A binder to this site on a type II toxin-antitoxin system RelE/ParE family toxin from Methylobacterium faces a mixed chemical problem. The largely helical surface sets leucines among charged and amide side chains, so covering the greasy part risks taking water from polar groups that then need new partners. The binder here is a nanobody. All structures and effects on binding come from computer prediction, with none measured in a laboratory.

Target: MRLRYTPEAADELERILNGISETSPSGGRRVLARIQAATDRLLDQPRSGPPTDLRPMRRTLARPYLIFYTLTEDEVVVVGIRHGARDPATMPDAPSDAP

Starting nanobody: QVQLVESGGGLVRTGGSLRLSCAASGSSFSVLYMKWYRQAPGLQREWIATIFFNGLVLYASSVEGRFTGSRENEETVYLYLNNLEPEDTAVYYCEVRYFGESKDYWGQGTQVTVSS

The predicted pose of the binder on its target:
């Protein structure tokens, strides 16, 4: 399995890291490490993330972020990254919904 | 002042390979990521790859499997261009982002020309 990010997801990852790293370089390093660990797990176990309401999209956790992804025959495709809110109503399953 | 210098461009035949380099200097902050873009005449700039400080590389689908990004050291990255096609002809640009800053820095680019 290969890992790929859509341009939109790559931009989202960069924005997240930029926002944290401006004031907390150690925070930026930790968040990237967690996201990378989550995507490494997906390359080993592509179906480990539960499906969302927007099939075939799946999600996995890289606390405090949710990673939204789809699968092809040979790829894990990250399509979105959103901050996980404590209230599920403010963190919808679709990556294009509100922050 | 921060400077970025791209190098390694040139004229190469279809199927050929090149190694592009990007070297940043002049900041007291650590590099968060370095990015490669390209722009062909009359087209919008296209993101190619992002190389993070920890060695993670993200690729655009247009270059998947043919281009490889790598980090040599904190302020120097490479882009290996393999199996080049005429459609890869463009000016290739590097961008750097530092921890602790809100500004991106850009180089002047290096020309890659792929002939039939």
């Amino acid at each position: 399995m290969r890992l790929r990010y859509t341009p939109e997801a790559a931009d989202e990852l960069e924005r997240i890291l930029n926002g944290i790293s401006e004031t907390s370089p150690s925070g930026g390093r930790r968040v990237l490490a967690r996201i990378q660990a989550a995507t490494d797990r997906l390359l080993d176990q592509p179906r480990s993330g539960p499906p969302t309401d927007l099939r075939p999209m799946r999600r996995t956790l890289a606390r405090p972020y949710l990673i939204f992804y789809t699968l092809t025959e040979d790829e894990v495709v990250v399509v979105g990254i959103r901050h996980g809110a404590r209230d599920p109503a403010t963190m919808p399953d679709a990556p294009s919904d509100a922050p | 002042q921060v400077q970025l210098v791209e190098s390694g461009g040139g004229l190469v035949r279809t199927g050929g390979s090149l190694r592009l380099s990007c070297a940043a200097s002049g900041s007291s902050f650590s590099v968060l990521y370095m990015k490669w873009y390209r722009q062909a005449p009359g087209l919008q700039r296209e993101w190619i790859a992002t190389i993070f400080f920890n060695g993670l590389v993200l690729y655009a689908s247009s270059v998947e499997g043919r281009f490889t990004g790598s980090r040599e050291n904190e302020e120097t990255v490479y882009l290996y261009l393999n199996n080049l096609e005429p459609e890869d002809t463009a000016v290739y640009y590097c961008e750097v982002r530092y921890f602790g800053e809100s500004k991106d820095y850009w180089g002047q680019g290096t020309q890659v020309t792929v002939s039939s």

Residues are numbered sequentially along each chain, without an antibody scheme. At the start, the binder's CDR2 covers target Leu13, Leu17 and Leu32, CDR1 meets Glu14 and Asn18, and CDR3 reaches the stretch from Ser21 to Arg29. Each trial alters the baseline, the best design so far.

## Trial 1: Positions 33 and 53

Swapping binder Tyr33 to Ser and Phe53 to Val is predicted to be harmful. Serine hydrogen-bonds to target Glu14 but gives up the tyrosine's packing and its bond to Asn18, while valine only grazes Arg29 and Leu32, which the phenyl ring covers. CDR3 also loses its polar links to target Ser21 and Glu22, suggesting that removing the rings unsettles the wider interface.

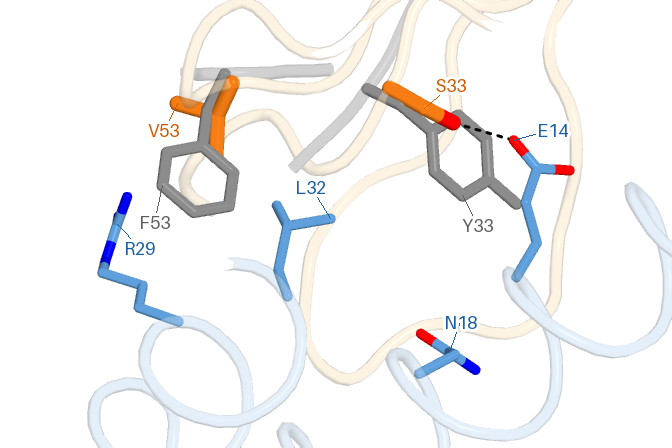
Tyr33 to Ser and Phe53 to Val, with old side chains gray, new ones orange, and target Glu14, Asn18, Arg29 and Leu32 blue. These views use one predicted model apiece and draw its polar contacts as dashes; only those that persist from model to model count as bonds in the text.

## Trial 2: Positions 50 and 52

With Thr50 to Tyr and Phe52 to Tyr in CDR2, the modelled interaction gets stronger, and this becomes the baseline. Tyr50 keeps the hydrogen bond to target Glu14 and adds packing against it and Ala10. Tyr52 covers the same leucines as phenylalanine, while binder Tyr33 moves its hydrogen bond from target Asn18 to Glu14. Extra buried surface may help, but neither swap is tested alone.

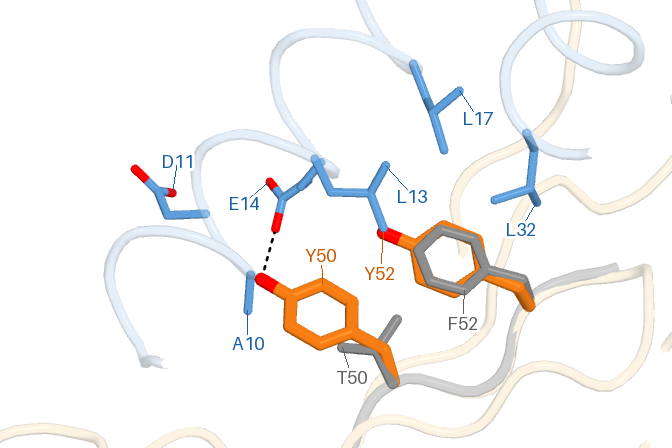
Thr50 to Tyr and Phe52 to Tyr beside target Ala10, Leu13, Glu14, Leu17 and Leu32.

## Trial 3: Positions 30 and 100

Binder Ser30 to Trp with Gly100 to His ranks far worse. In the baseline, Ser30 skims target Arg29 and Gly100 makes a backbone-to-backbone hydrogen bond with Ser21. The variant cannot be placed reliably on the target, so whether either new ring causes crowding is unknown.

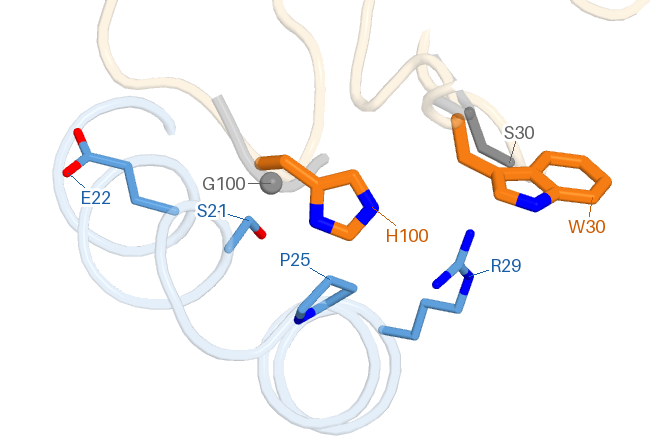
Ser30 to Trp and Gly100 to His, overlaid on the baseline pose near target Ser21, Glu22, Pro25 and Arg29.

## Trial 4: Positions 50, 97 and 100

Together, Tyr50 to Leu, Arg97 to Tyr and Gly100 to Lys make the nanobody a much poorer predicted binder. No dependable binding arrangement emerges. Leucine cannot reproduce the hydrogen bond from Tyr50 to target Glu14, nor tyrosine the salt bridge from Arg97 to Glu22, so lost polar pairing is a plausible cause.

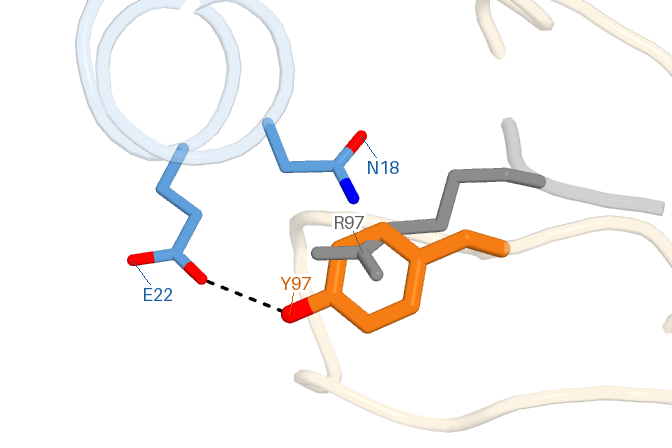
Arg97 to Tyr beside target Asn18 and Glu22.

## Trial 5: Positions 50 and 99

The modelled interaction gets weaker on swapping binder Tyr50 to Asn and Phe99 to Pro. The shorter asparagine hardly reaches target Glu14. Whereas Phe99 spans target Ser21, Pro25 and Arg29, proline rests against Pro25 alone. Binder Tyr33 regains its bond to target Asn18, apparently too little to offset the reduced coverage.

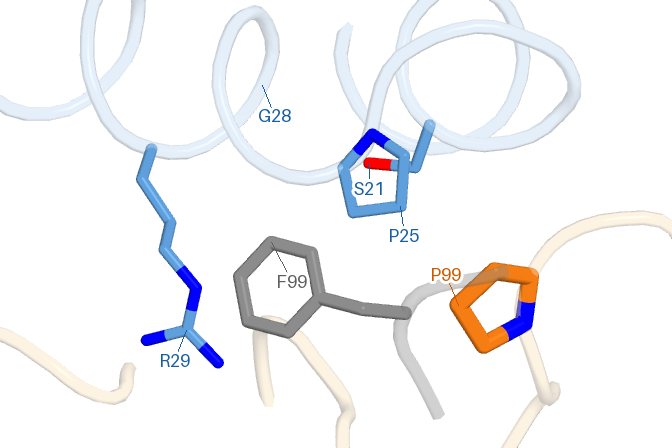
Phe99 to Pro beside target Ser21, Pro25, Gly28 and Arg29.

## Trial 6: Positions 32 and 99

Binder Leu32 to Val with Phe99 to Leu is predicted to be severely damaging. The original leucine touches target Leu17, and the phenyl ring lies against Ser21, Pro25 and Arg29. Both replacements are hydrophobic, yet the variant's placement is uncertain, which suggests that reach or shape matters at one or both positions.

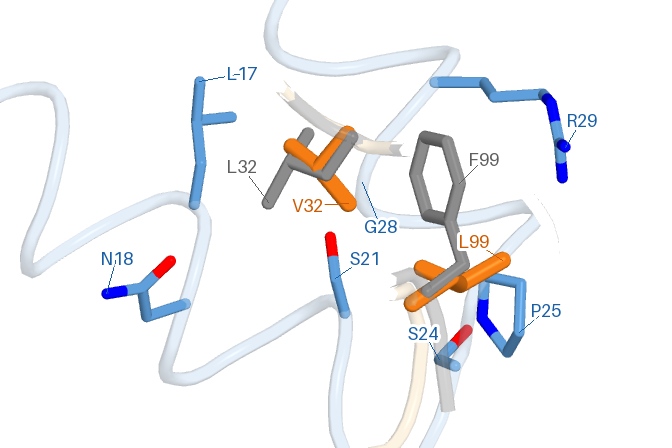
Leu32 to Val and Phe99 to Leu, overlaid on the baseline pose near target Leu17, Ser21, Pro25 and Arg29.

## Trial 7: Positions 97 and 101

Changing Arg97 to Gln and Glu101 to His in CDR3 gives a design that ranks far worse. It has no trustworthy docked structure. Baseline Glu101 only brushes target Glu22, whereas Arg97 pairs with that carboxylate and leans on Asn18, so losing arginine seems the likelier cause.

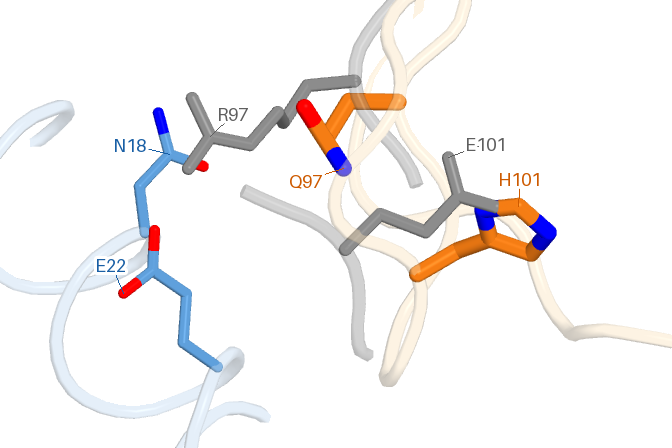
Arg97 to Gln and Glu101 to His beside target Asn18 and Glu22.

## Trial 8: Positions 53, 54 and 56

With Phe53 to Asn, Asn54 to Leu and Leu56 to Phe in CDR2, the modelled interaction gets much weaker. Phe56 turns a marginal contact into packing against target Tyr5, Leu13, Leu32, Ile35 and Gln36. However, positions 53 and 54 lose their close fit to target Arg29 and Leu32 and the hydrogen bond to Gln36. The new hydrophobic contact apparently cannot repay these losses.

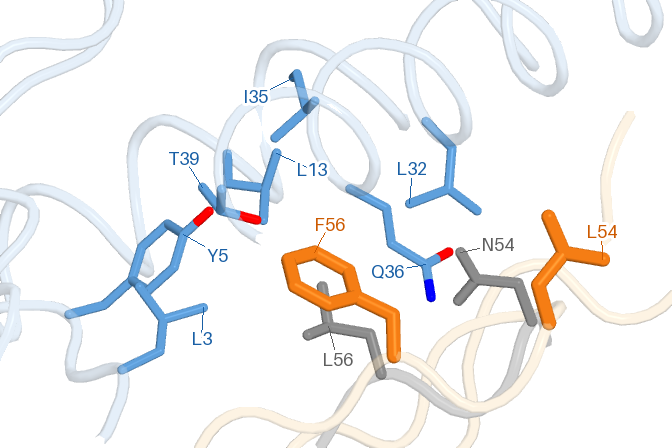
Asn54 to Leu and Leu56 to Phe near target Tyr5, Leu13, Leu32, Ile35 and Gln36.

## Trial 9: Positions 103 and 104

Swapping Lys103 to Gln and Asp104 to Ser in CDR3 is predicted to be helpful, and both enter the baseline. Neither position holds a steady contact with the target before or after, so the contacts do not explain the gain.

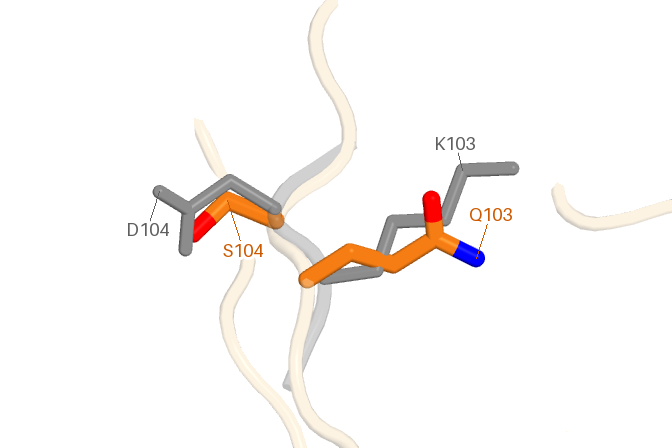
Lys103 to Gln and Asp104 to Ser, with no target residue near enough to draw.

## Trial 10: Positions 50, 57 and 100

Tyr50 to Thr, Val57 to Thr and Gly100 to Leu make the nanobody a better predicted binder, and all are carried forward. Leu100 retains the backbone hydrogen bond to target Ser21 and adds side-chain packing against Thr23 and Pro25. Position 50 gives up its hold on target Glu14, while position 57 has no lasting contact in either form. The leucine is the most visible explanation, though its share is not isolated.

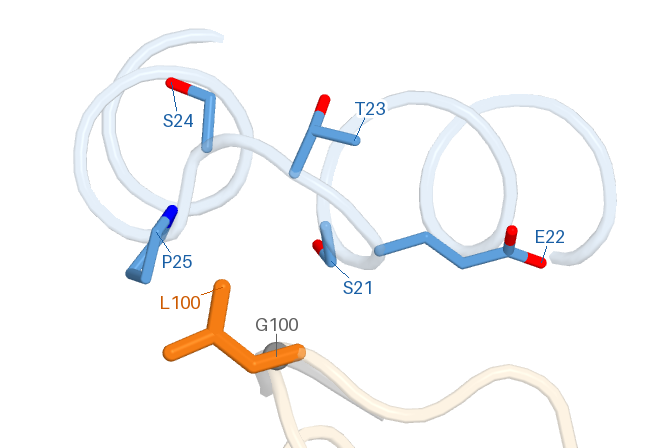
Gly100 to Leu beside target Ser21 through Pro25.

## Trial 11: Positions 53 and 99

Binder Phe53 to Leu with Phe99 to Arg is predicted to be very harmful. Both baseline rings lie against target Arg29, and without them the model finds no convincing complex. Aromatic faces suit an arginine neighbour, whereas a second positive charge may repel it.

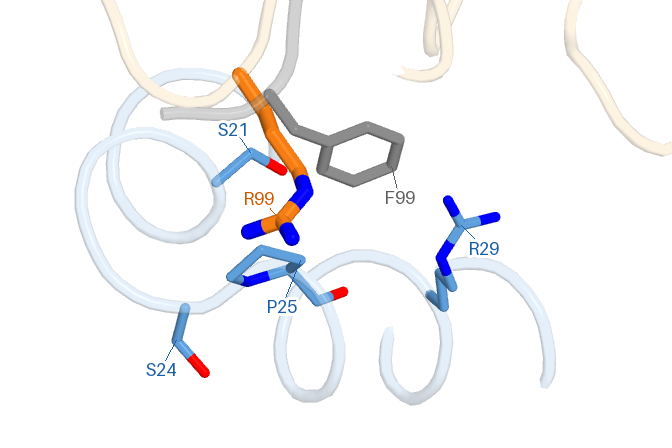
Phe99 to Arg, overlaid on the baseline pose near target Ser21, Ser24, Pro25 and Arg29.

## Trial 12: Positions 30 and 102

The nanobody ranks far worse with Ser30 to Leu and Ser102 to Arg. Arg102 keeps serine's contact with target Glu22 and adds a salt bridge, while position 30 still only skims Arg29. Binder Leu32 loses its packing against target Leu17, but the contacts hardly account for so large a drop. An extra salt bridge does not guarantee a predicted gain.

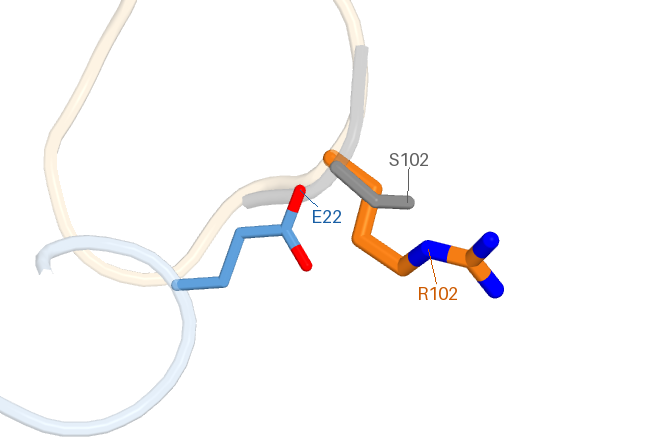
Ser102 to Arg beside target Glu22.

## Trial 13: Positions 52, 97 and 101

After swapping binder Tyr52 to Val, Arg97 to Lys and Glu101 to Arg, the modelled interaction gets much weaker. Lysine preserves the salt bridge to target Glu22 and hydrogen-bonds to Asn18, and position 101 stays peripheral. Valine, however, loses target Leu13 and scarcely reaches Leu17 and Leu32, pointing to the uncovered leucine patch as a likely cost.

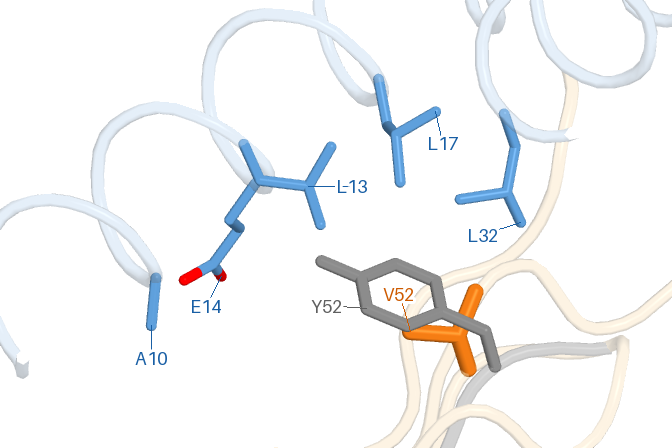
Tyr52 to Val beside target Leu13, Leu17 and Leu32.

## Trial 14: Positions 52 and 53

Binder Tyr52 to Trp with Phe53 to Tyr is predicted to be tolerated, ranking about level with the baseline, which stays in place. Tryptophan covers the same leucines plus target Glu14, and Tyr53 keeps the ring's packing while hydrogen-bonding to the backbone of Arg29. Losses nearby, including the bond from binder Tyr33 to target Glu14, may cancel these gains.

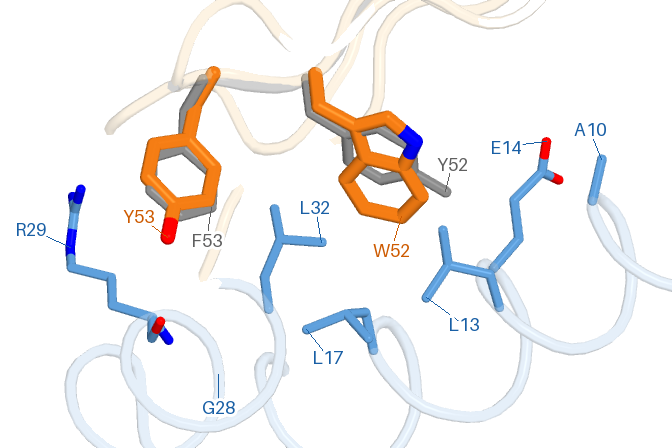
Tyr52 to Trp and Phe53 to Tyr near target Leu13, Glu14, Leu17, Arg29 and Leu32.

## Trial 15: Positions 52 and 102

Tyr52 to Ile with Ser102 to Tyr leaves the nanobody a far poorer predicted binder. Its position on the target is unresolved. Isoleucine may cover the target leucines less fully than a ring, or tyrosine may be too bulky where serine meets Glu22.

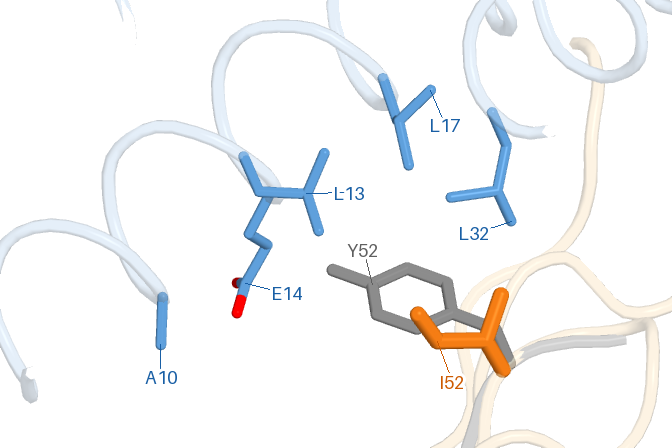
Tyr52 to Ile, overlaid on the baseline pose near target Leu13, Leu17 and Leu32.

## Trial 16: Positions 30 and 58

Binder Ser30 to Tyr with Leu58 to Ile ranks worse. Position 30 remains at the fringe of target Arg29, and isoleucine keeps leucine's contact with Tyr5 but loses Ala10. Binder Trp47 and Leu56 gain packing, while Tyr33 loses its bond to target Glu14 and Asn54 and Ser102 lose packing, suggesting a less favorable overall fit.

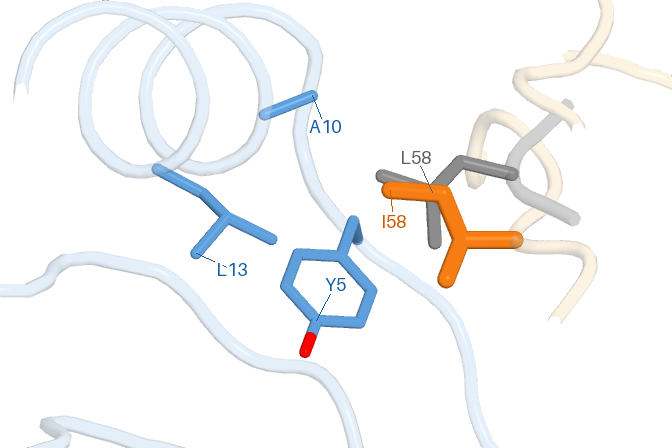
Leu58 to Ile beside target Tyr5, Ala10 and Leu13.

## What the predictions favor

The best design is the one from trial 10: QVQLVESGGGLVRTGGSLRLSCAASGSSFSVLYMKWYRQAPGLQREWIATIYFNGLTLYASSVEGRFTGSRENEETVYLYLNNLEPEDTAVYYCEVRYFLESQSYWGQGTQVTVSS

It carries Phe52 to Tyr, Val57 to Thr, Gly100 to Leu, Lys103 to Gln and Asp104 to Ser, with position 50 back at threonine. It ranks far better than the start, and its interface is predicted with confidence.

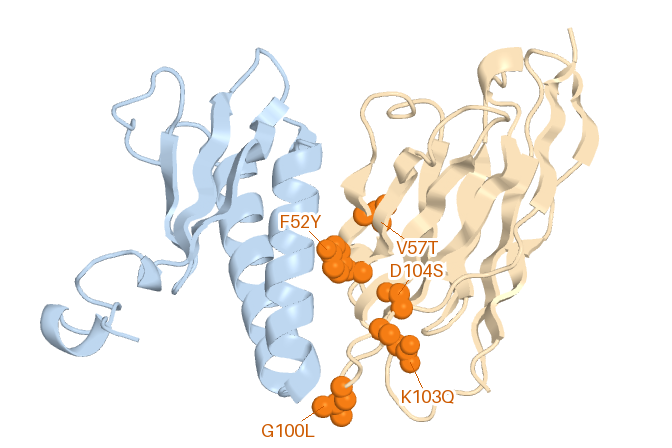
The final complex, with the target pale blue, the binder pale orange and side chains that differ from the start as orange spheres.

Because every trial combines swaps, preferences at single positions are inferences. The predictions favor an aromatic ring at binder position 52 over target Leu13, Leu17 and Leu32, with further rings at 53 and 99 against target Arg29. Leucine suits binder position 100, covering target Thr23 and Pro25 while its backbone bonds to Ser21. Binder Leu32 and Leu58 extend the nonpolar contact.

Around this packing, the favored design supplies polar partners: binder Tyr33 and Lys35 for target Glu14, Tyr33 also for Asn18, Asn54 for Gln36, and Arg97 for Glu22. Position 50 need not touch the target.

The predictions argue against non-aromatic side chains at binder positions 52, 53 and 99, even hydrophobic ones, and against removing the positive charge at 97. Added bulk at 30 or 102 appears only in poorer designs, so serine remains the favored choice at both.